# Reshaping a nanobody's interface with holo-[acyl-carrier-protein] synthase

The target is bacterial holo-[acyl-carrier-protein] synthase: MILGLGTDLIEIERIERSYRRFGHSFLNRVYTPGEIAYCMAKKNYAESLAARFAAKEAGAKALGTGISRGVNWREFEVRRAPGQRPELHLHGRAAQIAARLGIRRLSLSLSHSRTTSIAVVVAED

The starting nanobody, numbered sequentially along its chain, is: QLQLVESGGGLVQAGGSMRLSCAASRNLDGYSVGWHRQAPGKQRELVAKIDDDGTYYADSVKGRFTISRDNTKNTVYLQMNSLKVEDTAVYYCAAKTKYIEVTYWGQGTQVTVSS

Modelled complex:
């Protein structure tokens, strides 16, 4: 049974501007060390960062939460092994909320245009 | 909430065998399920684990213990053979999903191996 659905769109340039303006202060607030390592190794790092930003927002929407009041950006982690589809993993308070809702699976899909990244998250029992 | 109930513990002679059961309140599809043990005065340690990728065994129990899953009964088993006095502990069942970093624990079952 689908328990939640979330989607989010983000302008890639907005993410790139945040990184250029604030540097690692921005990255460390929003992304896990693993996400930073993955994204910053790519030529198109801003696209990868934007996709993961959208995934975190979509994940929060799928749970019915905001990213506020004890639910942090880094609690929604995108993982991607080479040649594999991306996965959304929950930590901390986000994980506790998901467990209380009976969520067992999260499906994540990412896509982009030249200017925009999109994420879709489906939460299932 | 996922609930886990261990059973099958008790007293057994060294060299003997025992099977522990971990009954879940719902289907375990998508869960990684493990057995941990805690001897008096020691830290809780992972003994065996089963998930979609396979099984894991601690070196101290390899070849003697077998973990298995019966999805029709929502139950995970730990078959313990060639038991030793050092296997004496409270055994706990634990489960978590791949995506959600929350571990569910049972209350534990005592296993006592006498010489």

All structures here, and all verdicts on whether a mutation strengthens, weakens or preserves binding, are computed rather than measured.

## CDR3 beside target His91 and Arg104

Round 1 makes Glu101Phe in the binder's CDR3, and predicted affinity decreases. Glu101 rests against target His91 and shares a main-chain hydrogen bond with target Leu90. Phenylalanine keeps that bond and spreads across target His89, Leu90 and His91. Elsewhere, binder Tyr104 gains a hydrogen bond to the backbone of target Ala99, while binder Asp29 loses its salt bridge to target Arg105. The site may prefer a polar side chain to a broad ring. The starting design remains the current lead.

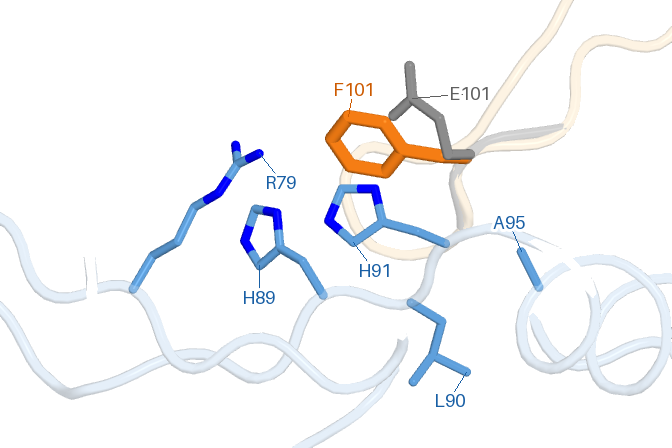
Glu101Phe, with the old side chain in gray, the new one in orange, and target residues including His89, Leu90 and His91 in blue. Throughout, dashed lines are the polar contacts of just the one model drawn; some don't hold up in repeat predictions, and the text doesn't count them.

Round 2 tries Thr97Ser, also in CDR3, and computed binding is about the same. Serine lies against target Arg104 as threonine does and adds a hydrogen bond to its backbone, while binder Arg26 gains one to the backbone of target Gly102. New hydrogen bonds often just replace bonds to water, which may be why these bring no benefit. Thr97 stays.

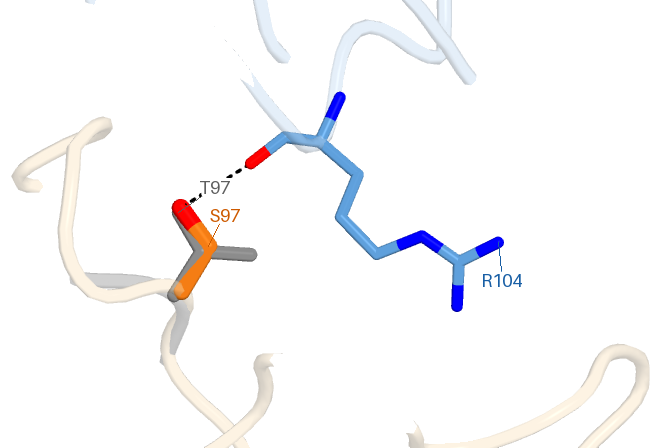
Thr97Ser beside target Arg104.

With Tyr99Pro + Glu101Lys in round 3, the modelled interface deteriorates sharply. In the current lead, CDR3 Tyr99 touches target Glu87, Arg105 and Leu106, and both mutated positions bond to target Leu90 through the main chain. The variant cannot be placed reliably, so its contacts are unknown. Proline restricts the backbone and lysine reverses a charge, and either could be responsible. The pair is dropped.

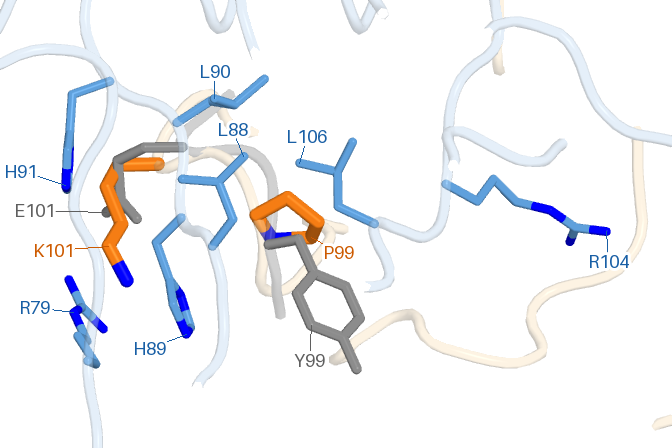
Tyr99Pro + Glu101Lys laid onto the earlier design's pose, near target His89, Leu90, His91 and Leu106.

Round 4 tests Glu101Asp, and predicted affinity increases. The main-chain bond to target Leu90 persists, and where glutamate only leans on target His91, aspartate forms a hydrogen bond with it. The charge is unchanged, so the likely advantage is geometric: a chain shorter by one methylene holds its carboxylate at a suitable distance, with less flexibility to lose. This variant becomes the current lead.

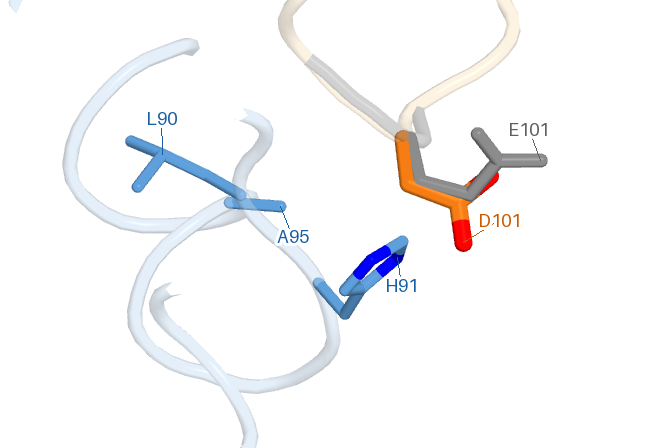
Glu101Asp with target Leu90, His91 and Ala95.

Thr97Gln follows in round 5, and computed binding goes down steeply. Threonine sits against target Arg104, but the glutamine variant yields no trustworthy bound structure for comparison. Since serine is tolerated, a reasonable inference is that the longer side chain does not fit here. Threonine is retained.

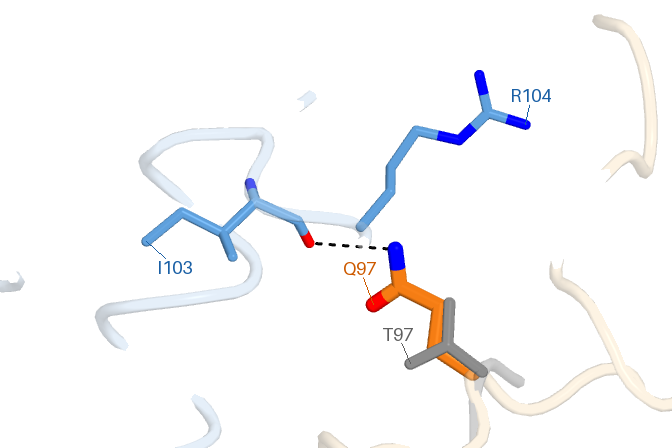
Thr97Gln near target Ile103 and Arg104.

## CDR1 and CDR3 around target Arg104 and the nearby helix

Round 6 combines Asn27Gln + Ile100Phe, and predicted affinity decreases greatly. In CDR1, Asn27 hydrogen-bonds to target Arg104 through its backbone and side chain, whereas glutamine merely touches it. In CDR3, Ile100 nestles among target Leu90, Ala95, Ala98 and Leu106. Phenylalanine loses target Leu106 and reaches target Ala99 and Ile103, perhaps because the ring cannot sit in the same way. Binder Asp29 also shifts its salt bridge from target Arg105 to Arg104. The effects of the mutations cannot be separated, and neither is kept.

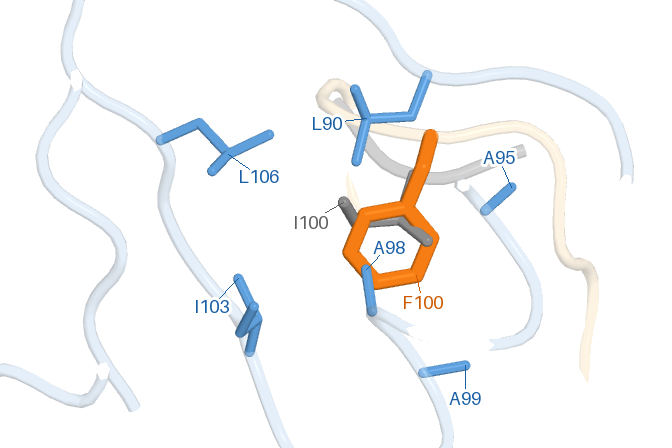
Ile100Phe among target Leu90, Ala95, Ala98, Ala99, Ile103 and Leu106.

In round 7, Asn27Trp makes the modelled interface deteriorate. Tryptophan lies against target Arg104 without asparagine's hydrogen bonds, and binder Asp29 loses its salt bridge to target Arg105. Aromatic rings often pair well with arginine, but here that contact seems a poor substitute for a small, well-placed polar residue. Asn27 stays.

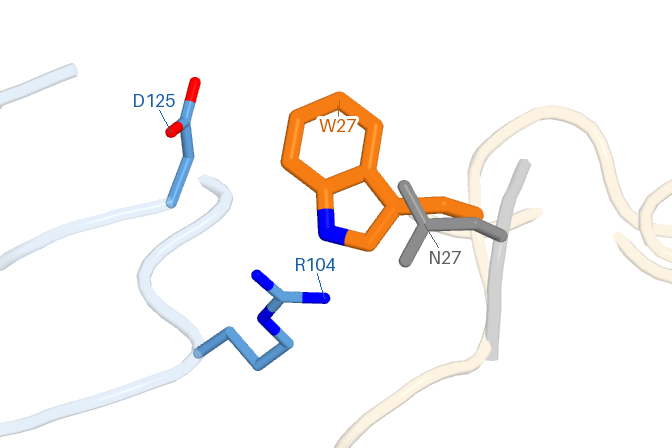
Asn27Trp near target Arg104 and Asp125.

Round 8 introduces Thr97Gly + Thr103Lys in CDR3, and predicted affinity holds roughly steady. Glycine gives up the contact with target Arg104, and binder position 103 has no lasting contact before or after. Target Arg104 also loses binder Tyr31 and the side-chain bond from binder Asn27, and the bridge from binder Asp29 to target Arg105 disappears. Possibly in compensation, binder Ile100 now touches target Ala99 and binder Asp101 settles against target His91. The current lead is unchanged.

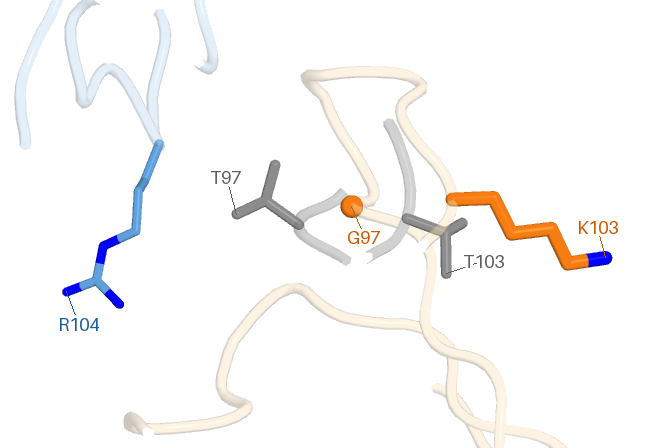
Thr97Gly + Thr103Lys with target Arg104.

Tyr31Phe, in round 9, leaves computed binding essentially level. Either ring at this CDR1 position rests on target Arg104, suggesting that the hydroxyl contributes little. Binder Asp101 gains packing against target His91. Binder Asp29 again loses its bridge to target Arg105 at no evident cost, so that loss is a weak explanation for earlier declines. Tyr31 is retained.

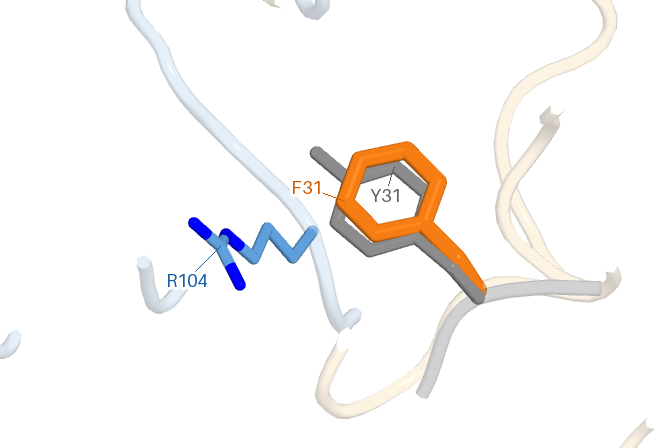
Tyr31Phe beside target Arg104.

## CDR3 along the target's Glu87–Leu90 strand

Round 10 takes Tyr99Pro alone, and the modelled interface is about as good as before. Tyrosine's contacts with target Glu87 and Arg105 vanish, but the main-chain bond to target Leu90 survives, as is possible because proline's carbonyl can still accept a hydrogen bond. The ring therefore looks dispensable. This also points to Glu101Lys, or its combination with proline, as the problem in round 3. The current lead keeps Tyr99.

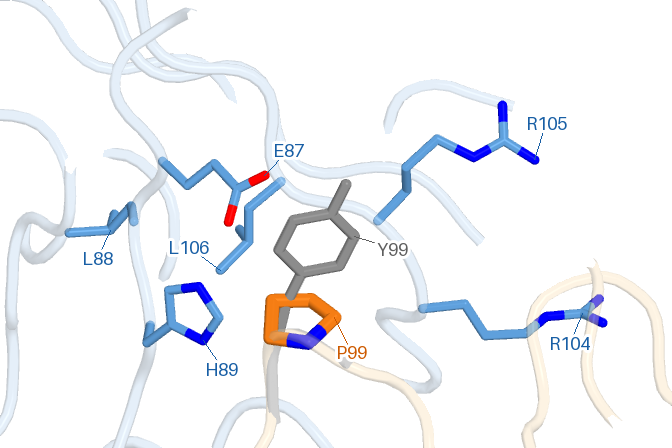
Tyr99Pro near target Glu87, His89, Arg105 and Leu106.

Round 11 pairs Asn27Val + Tyr99Gly, and computed binding goes down. Valine only grazes target Arg104, where asparagine forms hydrogen bonds. Glycine keeps the bond to target Leu90 but none of tyrosine's packing. Also lost are the links from binder Asp29 to target Arg105, from the backbone of binder Lys98 to target His89, and from binder Asp101 to target His91. A more flexible CDR3, a looser CDR1 or both could be responsible, and the pair is discarded.

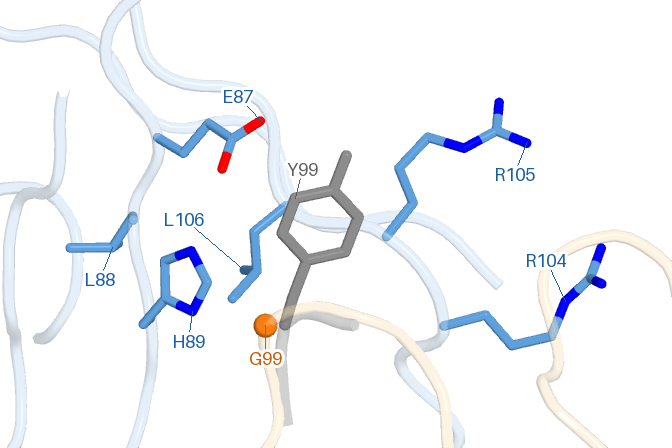
Tyr99Gly with target Glu87, His89, Arg105 and Leu106.

With Tyr31Trp + Tyr99Lys in round 12, predicted affinity decreases sharply. Lysine looks comfortable: it touches target Glu87 and His89, keeps the bond to target Leu90 and adds one to the backbone of target Leu106. Tryptophan still meets target Arg104, but binder Asn27 and Asp29 lose their hydrogen bonds to that arginine. The larger ring may be displacing CDR1, although neither mutation is tested alone. Neither is adopted.

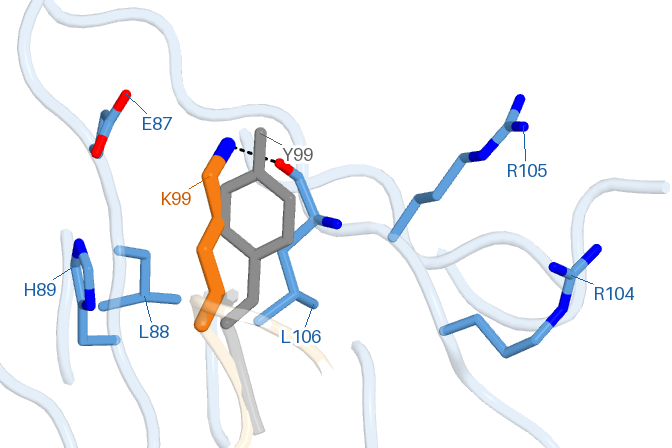
Tyr99Lys near target Glu87, His89 and Leu106.

Round 13 makes Tyr31Gly + Asp101Tyr, and the modelled interface deteriorates severely. No dependable arrangement of the complex emerges. The mutations remove the ring that rests on target Arg104 and the carboxylate that bonds to target His91. An aromatic residue at binder position 101 is also unfavorable in round 1, but its share of this decline is unknown. The current lead stands.

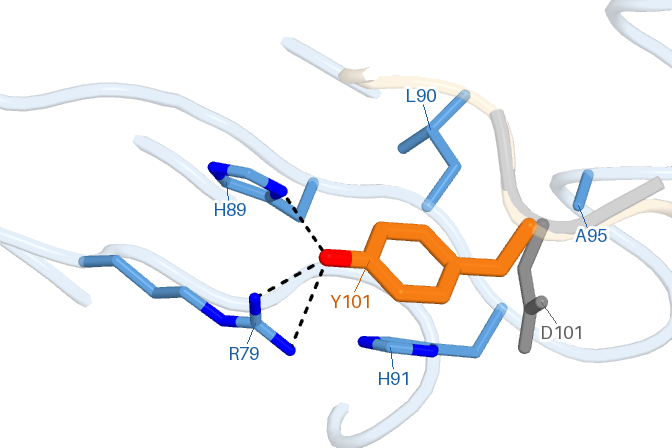
Asp101Tyr with target His89, Leu90 and His91.

Round 14 brings Thr97Val + Tyr99Thr, and computed binding goes up. Valine, similar to threonine in shape but nonpolar, keeps the contact with target Arg104. Thr99 preserves the bond to target Leu90 and leans on target His89 instead of Glu87 and Arg105. Meanwhile, binder Asn27 loses its side-chain bond to target Arg104, binder Asp29 its bridge to target Arg105, and binder Lys98 its backbone bond to target His89, so contacts alone do not explain the gain. Beta-branched residues favor an extended backbone, which might help CDR3 lie along the target strand. Both mutations enter the current lead.

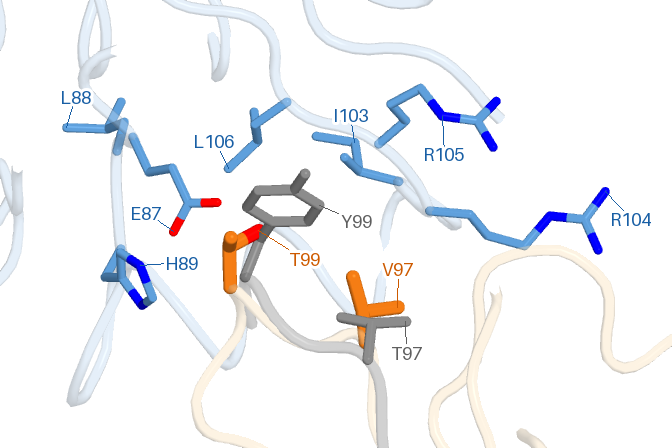
Thr97Val + Tyr99Thr near target Glu87, His89, Arg104 and Arg105.

## Charged contacts at target Glu87, Arg104 and Asp125

In round 15, Asp52Val + Thr99Arg decreases predicted affinity. Binder position 52, in CDR2, makes no persistent target contact with either side chain. Arg99 keeps threonine's contacts and forms a salt bridge with target Glu87, and binder Ile100 gains contact with target Leu106. However, binder Lys98 loses its own bridge to that glutamate. The new ion pair may simply replace the old one, and an indirect cost from Val52 cannot be excluded. Both mutations are left behind.

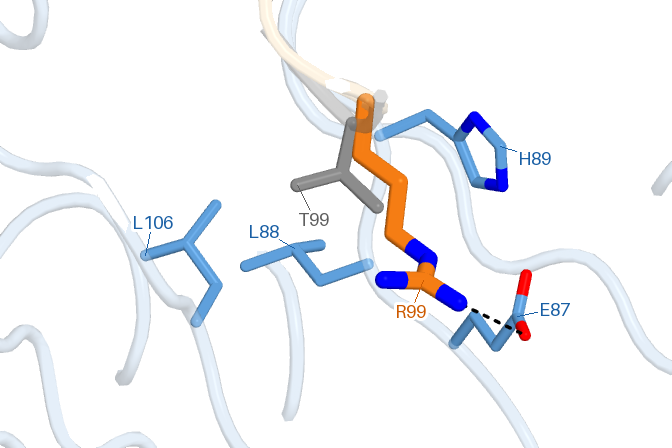
Thr99Arg with target Glu87, Leu88, His89 and Leu106.

Round 16 tests Asp29Arg + Lys98Arg, and the modelled interface improves. In CDR1, Arg29 keeps the backbone bond to target Arg104 and reaches the backbone of target Asp125 with a new hydrogen bond. It brings positive charge close to target Arg104, but binder Arg26 no longer does. Arg98 maintains lysine's salt bridge to target Glu87. Binder Asn27 also regains its side-chain bond to target Arg104, and binder Ile100 touches target Leu106. Arginine's reach and hydrogen-bonding capacity could help at either position, and the pair joins the current lead together.

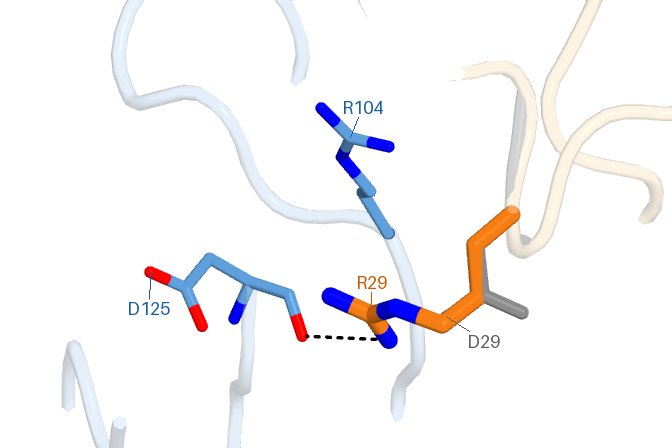
Asp29Arg beside target Arg104 and Asp125.

Round 17 applies Arg29Asp + Asp101Thr, and computed binding goes down. Restoring Asp29 removes a like charge near target Arg104, but also the bond to target Asp125. Thr101 retains aspartate's bonds to target Leu90 and His91, adding a side-chain bond to the leucine's backbone and packing against the histidine. The lost reach at binder position 29 or the lost charge at 101 may outweigh these additions. Neither mutation is kept.

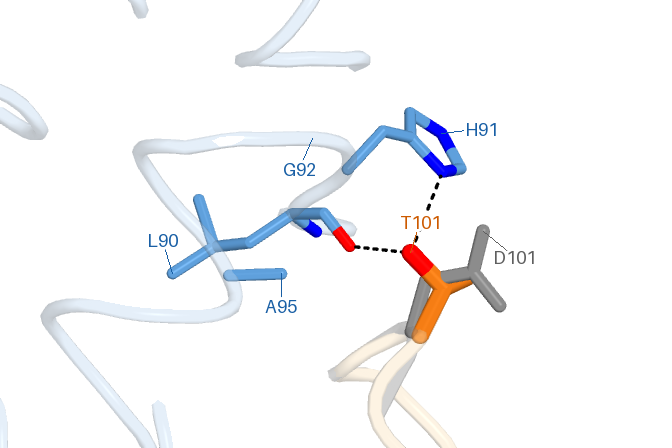
Asp101Thr with target Leu90, His91, Gly92 and Ala95.

## The whole interface

The best design comes from round 16 and carries Asp29Arg + Thr97Val + Lys98Arg + Tyr99Thr + Glu101Asp. Its predicted affinity is far above that of the starting design, and its interface is modelled with confidence.

Its sequence is: QLQLVESGGGLVQAGGSMRLSCAASRNLRGYSVGWHRQAPGKQRELVAKIDDDGTYYADSVKGRFTISRDNTKNTVYLQMNSLKVEDTAVYYCAAKVRTIDVTYWGQGTQVTVSS

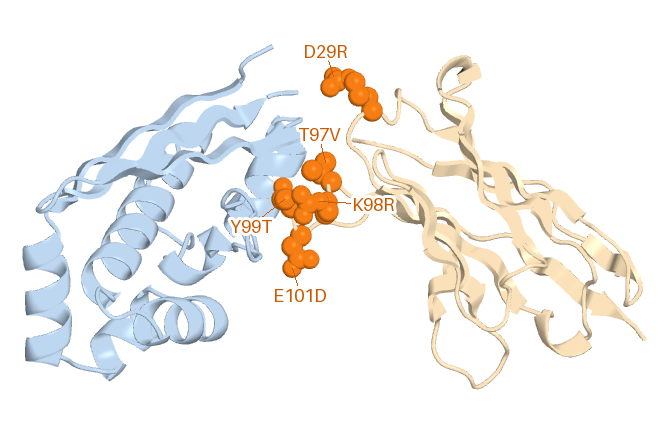
The final complex, with the target in pale blue, the binder in pale orange and the side chains that differ from the start as orange spheres.

The predictions favor a binder whose CDR3 pairs with the backbone of target Leu90 through positions 99 and 101. Aspartate suits binder position 101, where it bonds to target His91, and is the only gain traced to a single mutation. Compact, beta-branched Val97 and Thr99 are favored together, with a positive residue at binder position 98 facing target Glu87. Binder Ile100 and Val102 supply aliphatic contact with the target helix around Ala95, though neither is varied alone.

In CDR1, the predictions favor surrounding target Arg104 with a hydrogen-bonding Asn27, a tyrosine or phenylalanine ring at 31, and Arg29, which also reaches target Asp125 and is favored alongside Arg98. They argue against phenylalanine at binder position 101, glutamine at 97 and tryptophan at 27. Paired mutations also cast doubt on lysine or tyrosine at 101, phenylalanine at 100, and tryptophan or glycine at 31.